The target is an ACT domain-containing protein from Methanobacteriaceae. Its binding site combines an exposed edge of the C-terminal strand, a neighbouring helix and the hydrophobic groove between them.

Target sequence: MWKELSSAFEKYPARLSVAVKMIELGLRVGDDGKIYCGDLKINDASLAKVAEVDRRAIKSTIKSILKDEKLSNIFKNIIPAGTLLKNIAQNIGLGVLEIEVNHKNYGILTEVSKLIYSKKINIRQAYANDTHMNENPVLTIITESPIPGELLKEFLKIEGVTRVSIY

Starting minibinder, 73 residues: DLEFEFTVDDDGEGTRAAEAALEIAAALFERLYGDGGDEDVTASVSASWEGNDLTVTFRINGVIIWRWRIHFD

The predicted pose of the binder on its target:
């Protein structure tokens, strides 16, 4: 959990849930005090439903953010990262690699990339989930063409890797 | 659903069993997915460590078709 969030919202579980959900979804607070995904205004009730809180917690969270200079600088500058192609990769002919790691060697992206390059396969996306928001670090690689199953054991040999999935 | 479970000493036997499981999973994946498989079929292979257990799994459309679990003493 981000220290900035836990320290600011430790006594307000509903507000923490809202703040975490905004970060997960790439939502910012606009200068008008409203919630946006990029330039798309987000309905308070819709966010409250997804965050599983009362709608009043949305307004309370925004007020808490805007009263704190550090939180304001964070939440006013969030941008969405775009779509992770994992769940639609088959529909458009892309390959998917998921690698779970322990915290001991999170710099495995280089070794994974070398193995993929050895097969002359281009990487289209690389996404590493936030280790401060997630207990199990996951690296997701989307490739322009399917990854050969023979690489399964090579990925598994990389130090720190606990799980490999190829789709 | 085929599920196999072995216990081996961490010796040549354990290494051979792990290599076999990984090679079988890769071969199944390549025959059904990489070799002109049906566009409506999603195949996946995975391998994971949990403690001293290596689990190798092959799935079709999210359903486990074959799994090999090797426990190292």
């Amino acid at each position: 959990m981000w220290k900035e969030l836990s320290s600011a919202f430790e006594k307000y579980p509903a507000r923490l849930s809202v703040a975490v959900k905004m970060i997960e979804l790439g939502l910012r607070v606009g200068d008008d005090g409203k919630i946006y995904c990029g330039d798309l205004k987000i309905n308070d009730a819709s966010l409250a439903k997804v965050a599983e809180v009362d709608r009043r917690a949305i307004k309370s969270t925004i007020k808490s953010i805007l009263k704190d200079e550090k939180l304001s600088n964070i939440f006013k500058n969030i941008i969405p990262a775009g779509t992770l192609l994992k769940n639609i990769a088959q529909n458009i002919g892309l390959g998917v690699l998921e690698i779970e790691v322990n915290h001991k060697n999170y710099g495995i992206l280089t070794e994974v990339s070398k193995l993929i390059y050895s097969k002359k396969i281009n990487i289209r996306q690389a996404y590493a989930n936030d280790t401060h928001m997630n207990e199990n670090p996951v690296l997701t690689i989307i490739t322009e063409s399917p990854i050969p199953g023979e690489l399964l054991k090579e990925f598994l040999k990389i130090e720190g890797v606990t799980r490999v999935s190829i789709y | 659903d085929l599920e196999f479970e072995f216990t081996v000493d961490d010796d040549g036997e354990g290494t051979r069993a792990a290599e076999a499981a990984l090679e079988i999973a890769a071969a199944l994946f390549e025959r059904l997915y990489g070799d002109g498989g049906d566009e409506d079929v999603t195949a996946s292979v995975s391998a994971s460590w949990e403690g001293n257990d290596l689990t190798v799994t092959f799935r079709i459309n999210g359903v486990i078709i074959w799994r090999w679990r090797i426990h190292f003493d």

Every statement about binding is a prediction from a modelled interface, with neither structures nor outcomes measured.

The binder's second strand pairs with the target's edge, making backbone hydrogen bonds from Val45, Ala47 and Trp49 to target Ile166, Val164 and Thr162. Its first helix lays Leu22 against target Leu152, Lys153 and Leu156, while Glu19 and Glu23 form salt bridges with that lysine. Throughout, residues numbered 90 or higher are the target's and the rest are the binder's. Each candidate is made from and compared with the working design, the best so far.

## Candidate 1

Ser46→Gln/Ala47→Tyr decreases predicted affinity. In the starting design, these strand positions touch target Ser165 and the Leu152/Leu156 pair, respectively. The candidate cannot be placed reliably on the target, so its contacts are unknown and neither substitution can be singled out. The starting design stays.

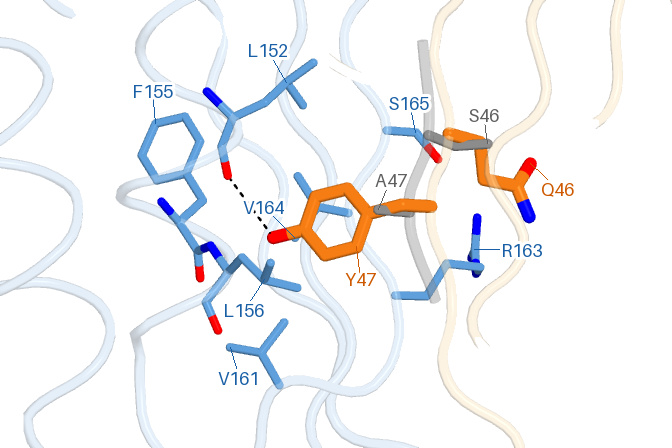
Ser46→Gln/Ala47→Tyr near target Leu152, Leu156 and Ser165, with old side chains in gray, new ones in orange and target residues in blue. Each close-up shows one of several predicted models, with close polar atoms joined by dashes; a bond that most other predictions lack is treated as absent in the text.

## Candidate 2

With Glu5→Asp/Thr42→His/Ala47→Phe, the modelled interface improves greatly. Phe47 keeps the backbone bond to target Val164 and trades alanine's Leu152 contact for Phe155, Val161 and Val164, still touching Leu156. In the loop, His42 hydrogen-bonds to target Gln90 as threonine did, and position 5 makes no lasting contact. Fuller packing of the groove is a plausible contributor, but it is not tested alone. All three substitutions enter the working design.

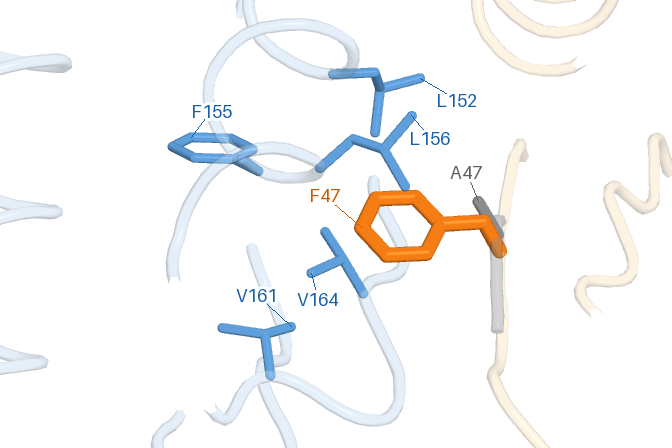
Ala47→Phe among target Leu152, Phe155, Leu156, Val161 and Val164.

## Candidate 3

Leu22→Ala/Ser44→Leu causes a large decrease in predicted affinity and is dropped. No dependable binding arrangement emerges. Alanine probably removes much of Leu22's packing against the target helix, although replacing the small serine beside target Tyr167 with leucine may also matter.

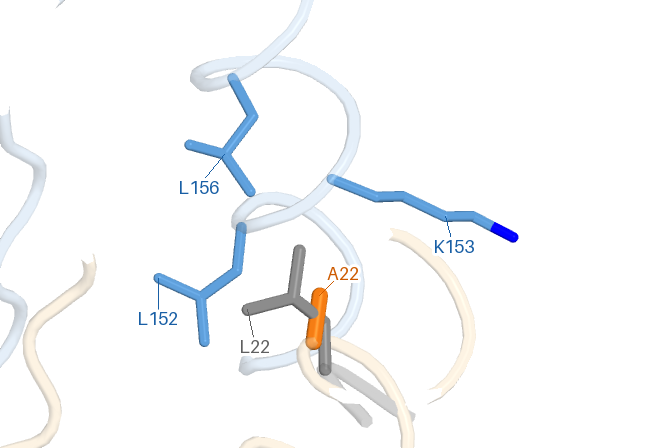
Leu22→Ala beside target Leu152, Lys153 and Leu156.

## Candidate 4

Glu30→Asp/Tyr33→Arg, both in the binder helix, increases predicted affinity. The shorter Asp30 preserves the hydrogen bond to the backbone of target Gly149. Where Tyr33 rested only on target Pro146, Arg33 also reaches Gln90 and Tyr167 and hydrogen-bonds to the backbones of Leu94 and Tyr167. A long side chain tipped with donors seems well suited to these backbone oxygens, though the two substitutions are not separated. Both carry forward.

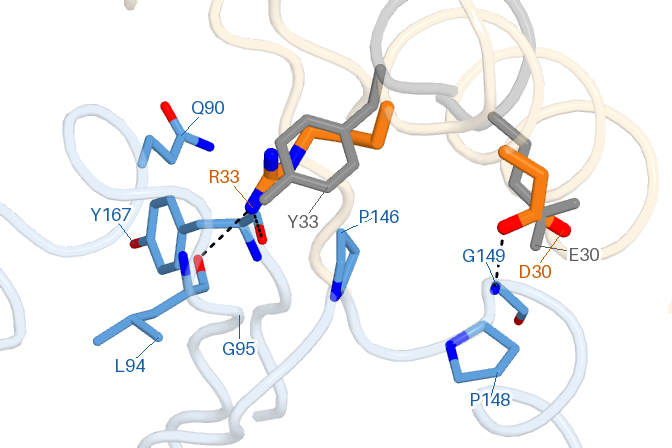
Glu30→Asp/Tyr33→Arg with target Gln90, Leu94, Pro146, Gly149 and Tyr167.

## Candidate 5

Under Leu22→Met/Val45→His, the modelled interface deteriorates sharply. Leu22 and Val45 both touch target Leu152, one from the helix and one from the strand. A larger, polar histidine may fit this hydrophobic junction poorly, but the candidate's placement is too uncertain to show it. The working design is unchanged.

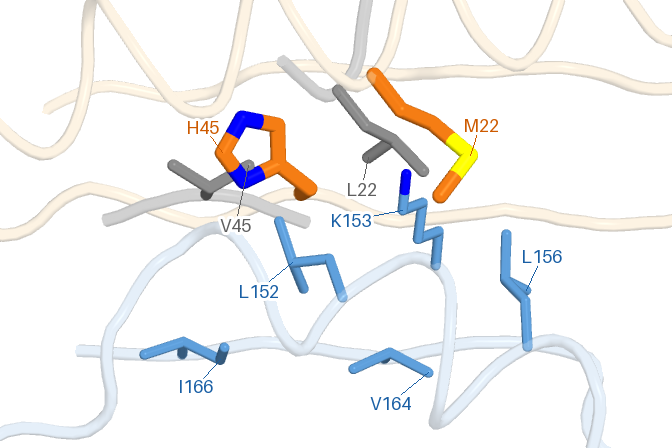
Leu22→Met/Val45→His near target Leu152, Leu156 and Ile166.

## Candidate 6

Ala43→Pro/Ser48→Arg improves the modelled interface. Ala43 only grazed the target, whereas the backbone of Pro43 hydrogen-bonds to Gln90, which Arg33 no longer touches. Further along the strand, Arg48 retains serine's contact with target Arg163 and adds a salt bridge to Glu100. The new polar interactions apparently outweigh the cost of bringing two arginines together. Both substitutions are kept.

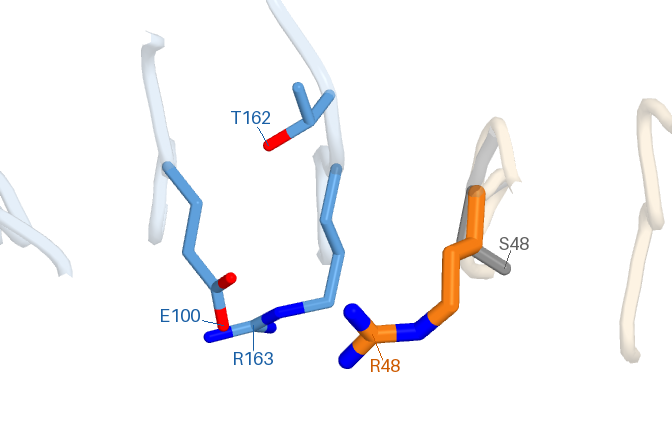
Ser48→Arg with target Glu100, Thr162 and Arg163.

## Candidate 7

With Glu19→Leu/Leu22→His/Phe47→Tyr, predicted affinity decreases. Leu19 loses touch with target Lys153, and His22 leaves Leu152 and Leu156 to lie against Glu150 and Lys153. Tyr47 touches both of those leucines but gives up packing with Phe155, Val161 and Val164. Added polarity at positions 22 and 47 probably suits the groove poorly. None of the three is kept.

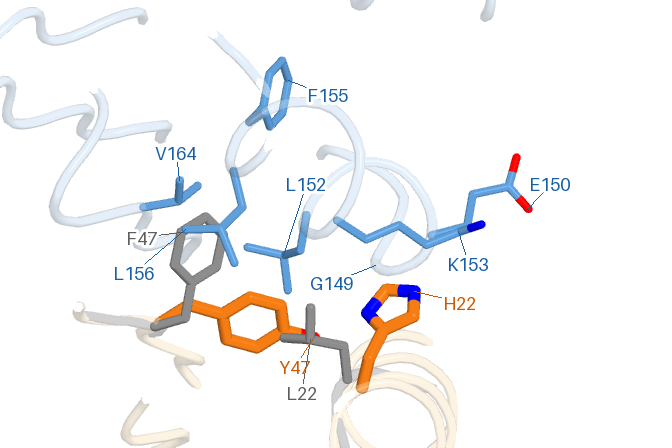
Leu22→His/Phe47→Tyr near target Glu150, Leu152, Lys153, Phe155 and Leu156.

## Candidate 8

Val45→Ala/Ser46→Thr makes the modelled interface deteriorate and is set aside. Ala45 still pairs with the backbone of target Ile166 but no longer reaches Leu152. Thr46 keeps the hydrogen bond to target Ser165 and adds contact with Arg163. Elsewhere, Phe47 loses target Phe155 and Val161, and Glu19 loses Lys153. Thinner hydrophobic packing is the likely cost.

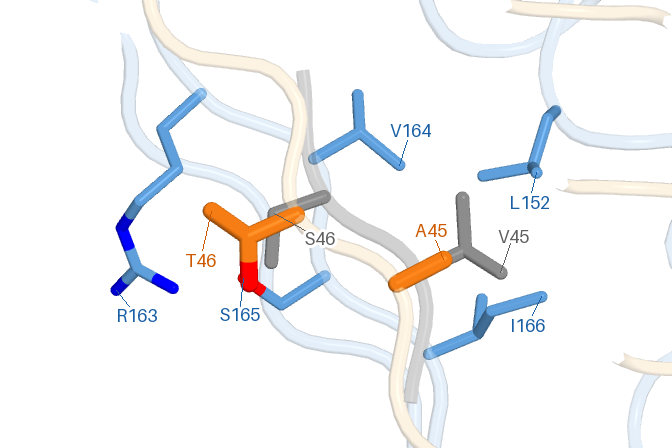
Val45→Ala/Ser46→Thr with target Leu152, Arg163, Ser165 and Ile166.

## Candidate 9

For Glu19→Asp/Glu23→Asp/Phe29→Leu, predicted affinity decreases greatly. Both aspartates form salt bridges with target Lys153, so charge pairing survives. Leu29 keeps phenylalanine's contact with target Ile166 but not Tyr167. Arg33 shifts a hydrogen bond from target Leu94 to Ile147, and Phe47 loses Phe155 and Val161. These scattered changes may add up, but no single cause is clear. The working design stays.

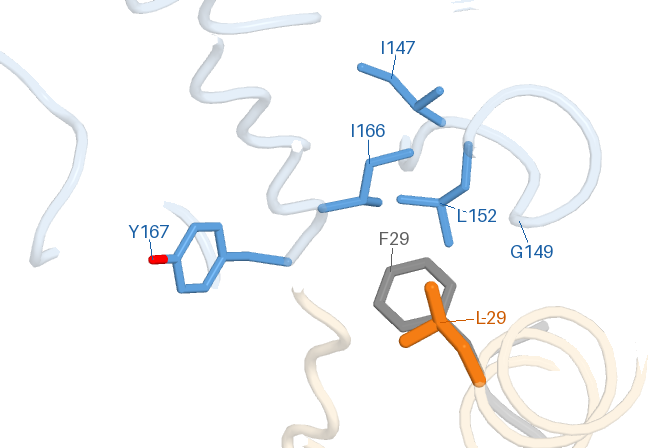
Phe29→Leu near target Ile147, Ile166 and Tyr167.

## Candidate 10

Leu22→Met/Phe47→Ala leaves predicted affinity about the same and is not adopted. Met22 covers the same target residues as leucine, which hints that His45 was the greater problem in candidate 5. Ala47 loses the ring's wider reach in the groove, while Phe29 and Asp30 gain contacts with target Gly149 and Pro148. Phe47 therefore appears dispensable here, a reason not to credit it with the whole gain in candidate 2.

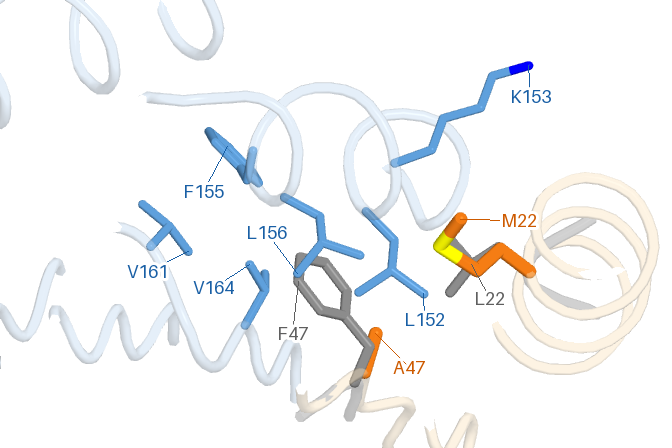
Leu22→Met/Phe47→Ala among target Leu152, Lys153, Phe155, Leu156 and Val161.

## Candidate 11

The modelled interface holds roughly steady with Glu23→Asp/Ser46→Thr/Phe47→Ala. Asp23 maintains the salt bridge to target Lys153, and Thr46 the hydrogen bond to Ser165. Ala47 keeps its strand pairing, but its packing shrinks to target Leu156, which Trp49 and Leu54 cease to touch. Val45 gains contact with target Ile166, though the contacts do not fully explain why the losses cost so little. The working design is retained.

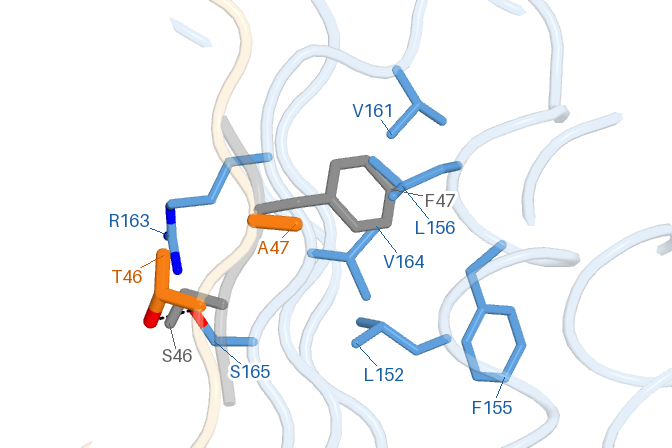
Ser46→Thr/Phe47→Ala near target Leu156, Arg163, Val164 and Ser165.

## Candidate 12

Leu22→His/Glu23→Met/Phe47→Ile decreases predicted affinity and is discarded. His22 loses target Leu156, and uncharged Met23 gives up the Lys153 salt bridge without finding another partner. Ile47 touches target Leu152 and Leu156, much as alanine can. Since alanine is tolerated there, the two helix substitutions are the likelier cause.

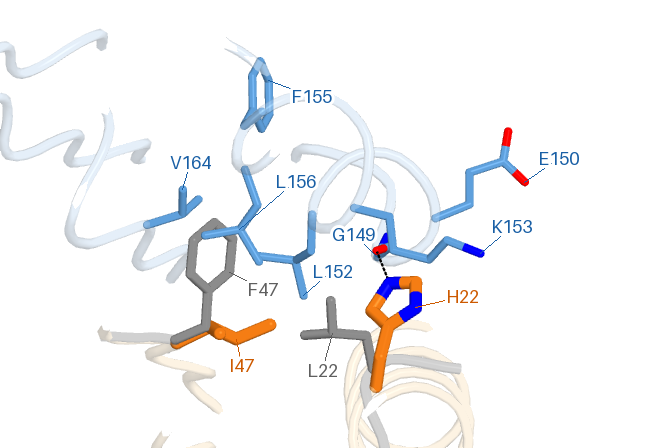
Leu22→His/Phe47→Ile with target Leu152, Lys153, Phe155 and Leu156.

## Candidate 13

With His42→Ser/Ser44→Trp/Arg48→Gln, the modelled interface deteriorates severely. Ser42 hydrogen-bonds to target Gln90, and Trp44 touches Ser165 as well as Tyr167. Gln48 stays against target Arg163 but lacks the Glu100 salt bridge. Leu22 also loses both target leucines, and Arg33 its bond to Tyr167. The missing charge, displacement by the bulky tryptophan, or both could be responsible. Nothing carries forward.

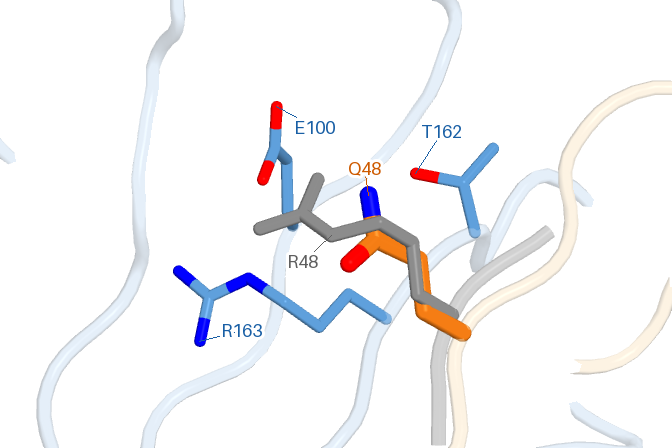
Arg48→Gln beside target Glu100, Thr162 and Arg163.

## Candidate 14

Glu23→Asp/Phe29→Arg brings no appreciable change in predicted affinity and is not taken up. Asp23 again pairs with target Lys153. Arg29 still lies against target Ile166 and replaces the ring's packing on Tyr167 with hydrogen bonds to the backbones of Ile147 and Tyr167. Polar bonds seem able to compensate for aromatic contact here.

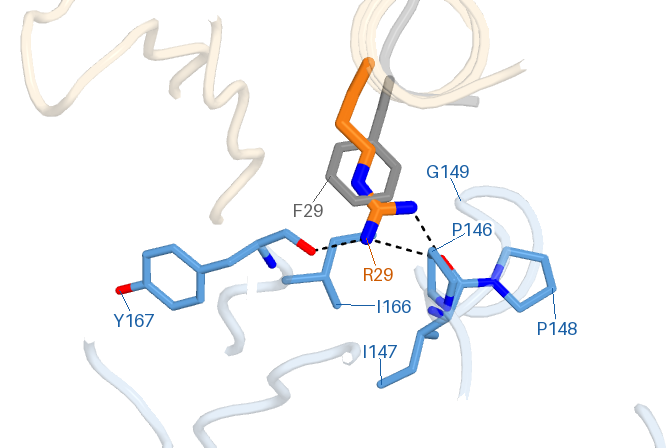
Phe29→Arg with target Ile147, Ile166 and Tyr167.

## Candidate 15

Phe29→Met/Pro43→Phe/Arg48→Tyr produces a steep decrease in predicted affinity. Met29 loses target Tyr167, and Phe43 only brushes the surface, without proline's backbone bond to Gln90. Tyr48 touches target Arg163 but cannot form a salt bridge with Glu100. Both interactions gained in candidate 6 are gone, which plausibly explains part of the decline. The working design stands.

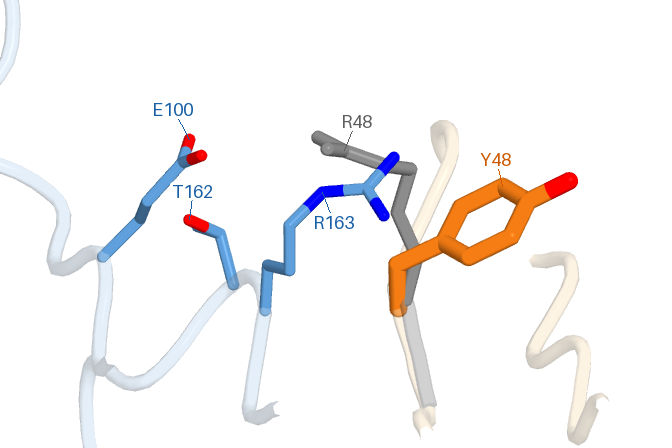
Arg48→Tyr near target Glu100, Thr162 and Arg163.

## Candidate 16

After Asp30→Leu/Ser46→Pro/Arg48→Lys, the modelled interface deteriorates greatly, and the candidate is dropped. With no trustworthy model of the complex, any explanation rests on chemistry. Leucine's side chain cannot replace aspartate's hydrogen bond to target Gly149. Proline removes the hydroxyl that bonds to target Ser165 and may distort the middle of the pairing strand. Lysine at least preserves the positive charge.

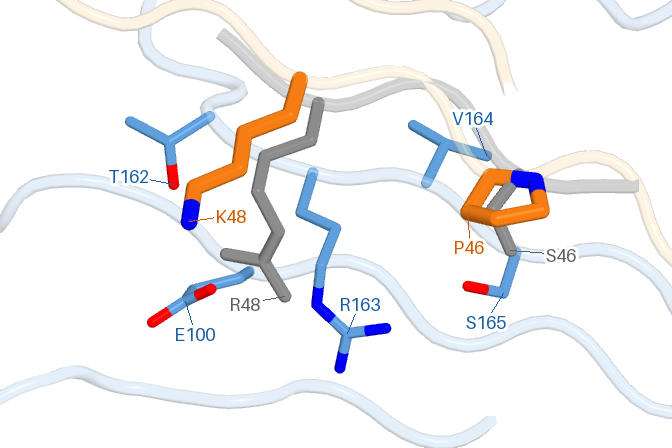
Ser46→Pro/Arg48→Lys with target Glu100, Arg163 and Ser165.

## Candidate 17

Glu19→Asp/Leu22→Val/Tyr33's successor Arg33→Trp is a set of helix substitutions that sharply decreases predicted affinity. Asp19 scarcely reaches target Lys153, and the shorter Val22 misses Leu156. Trp33 lies against target Gly93, Pro146 and Tyr167, keeping the bond to Tyr167 but not to Leu94. Binder positions 45 to 47 also lose packing, suggesting that the disturbance spreads to the strand. These substitutions are not kept.

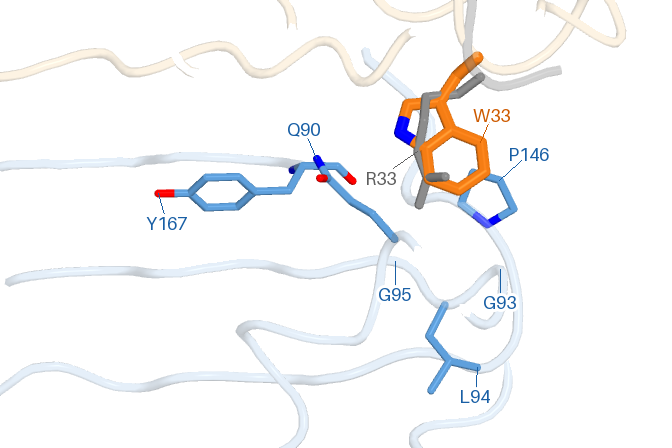
Arg33→Trp among target Gly93, Leu94, Pro146 and Tyr167.

## What the target wants

The best design overall is candidate 6, with predicted affinity far above the start. It carries Glu5→Asp/Glu30→Asp/Tyr33→Arg/Thr42→His/Ala43→Pro/Ala47→Phe/Ser48→Arg.

Final sequence: DLEFDFTVDDDGEGTRAAEAALEIAAALFDRLRGDGGDEDVHPSVSFRWEGNDLTVTFRINGVIIWRWRIHFD

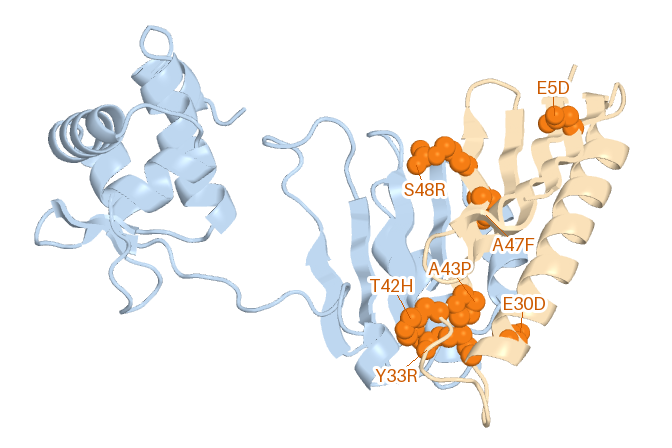
The final complex, with the target in pale blue, the binder in pale orange and side chains that differ from the start as orange spheres.

The predictions favor a binder strand paired with the target's edge through positions 45, 47 and 49, beside a helix that covers the groove. Hydrophobic side chains suit this centre: leucine or methionine at 22 and valine at 45. Phenylalanine reaches furthest at 47, although alanine is tolerated.

Around the centre, they favor an acid at 23 for target Lys153, a hydrogen-bond acceptor at 30 for Gly149, Arg33 for the backbones of Leu94 and Tyr167, Pro43 near Gln90, a small hydroxyl side chain at 46 for Ser165, and Arg48 for Glu100. Position 29 accepts phenylalanine or arginine, both of which engage target Tyr167.

The predictions disfavor designs with histidine or shortened side chains at 22 or 45, bulk at 44, leucine or methionine at 29, proline at 46, tyrosine at 47 or a neutral residue at 48. Every candidate combines substitutions, so these preferences for individual positions remain inferences.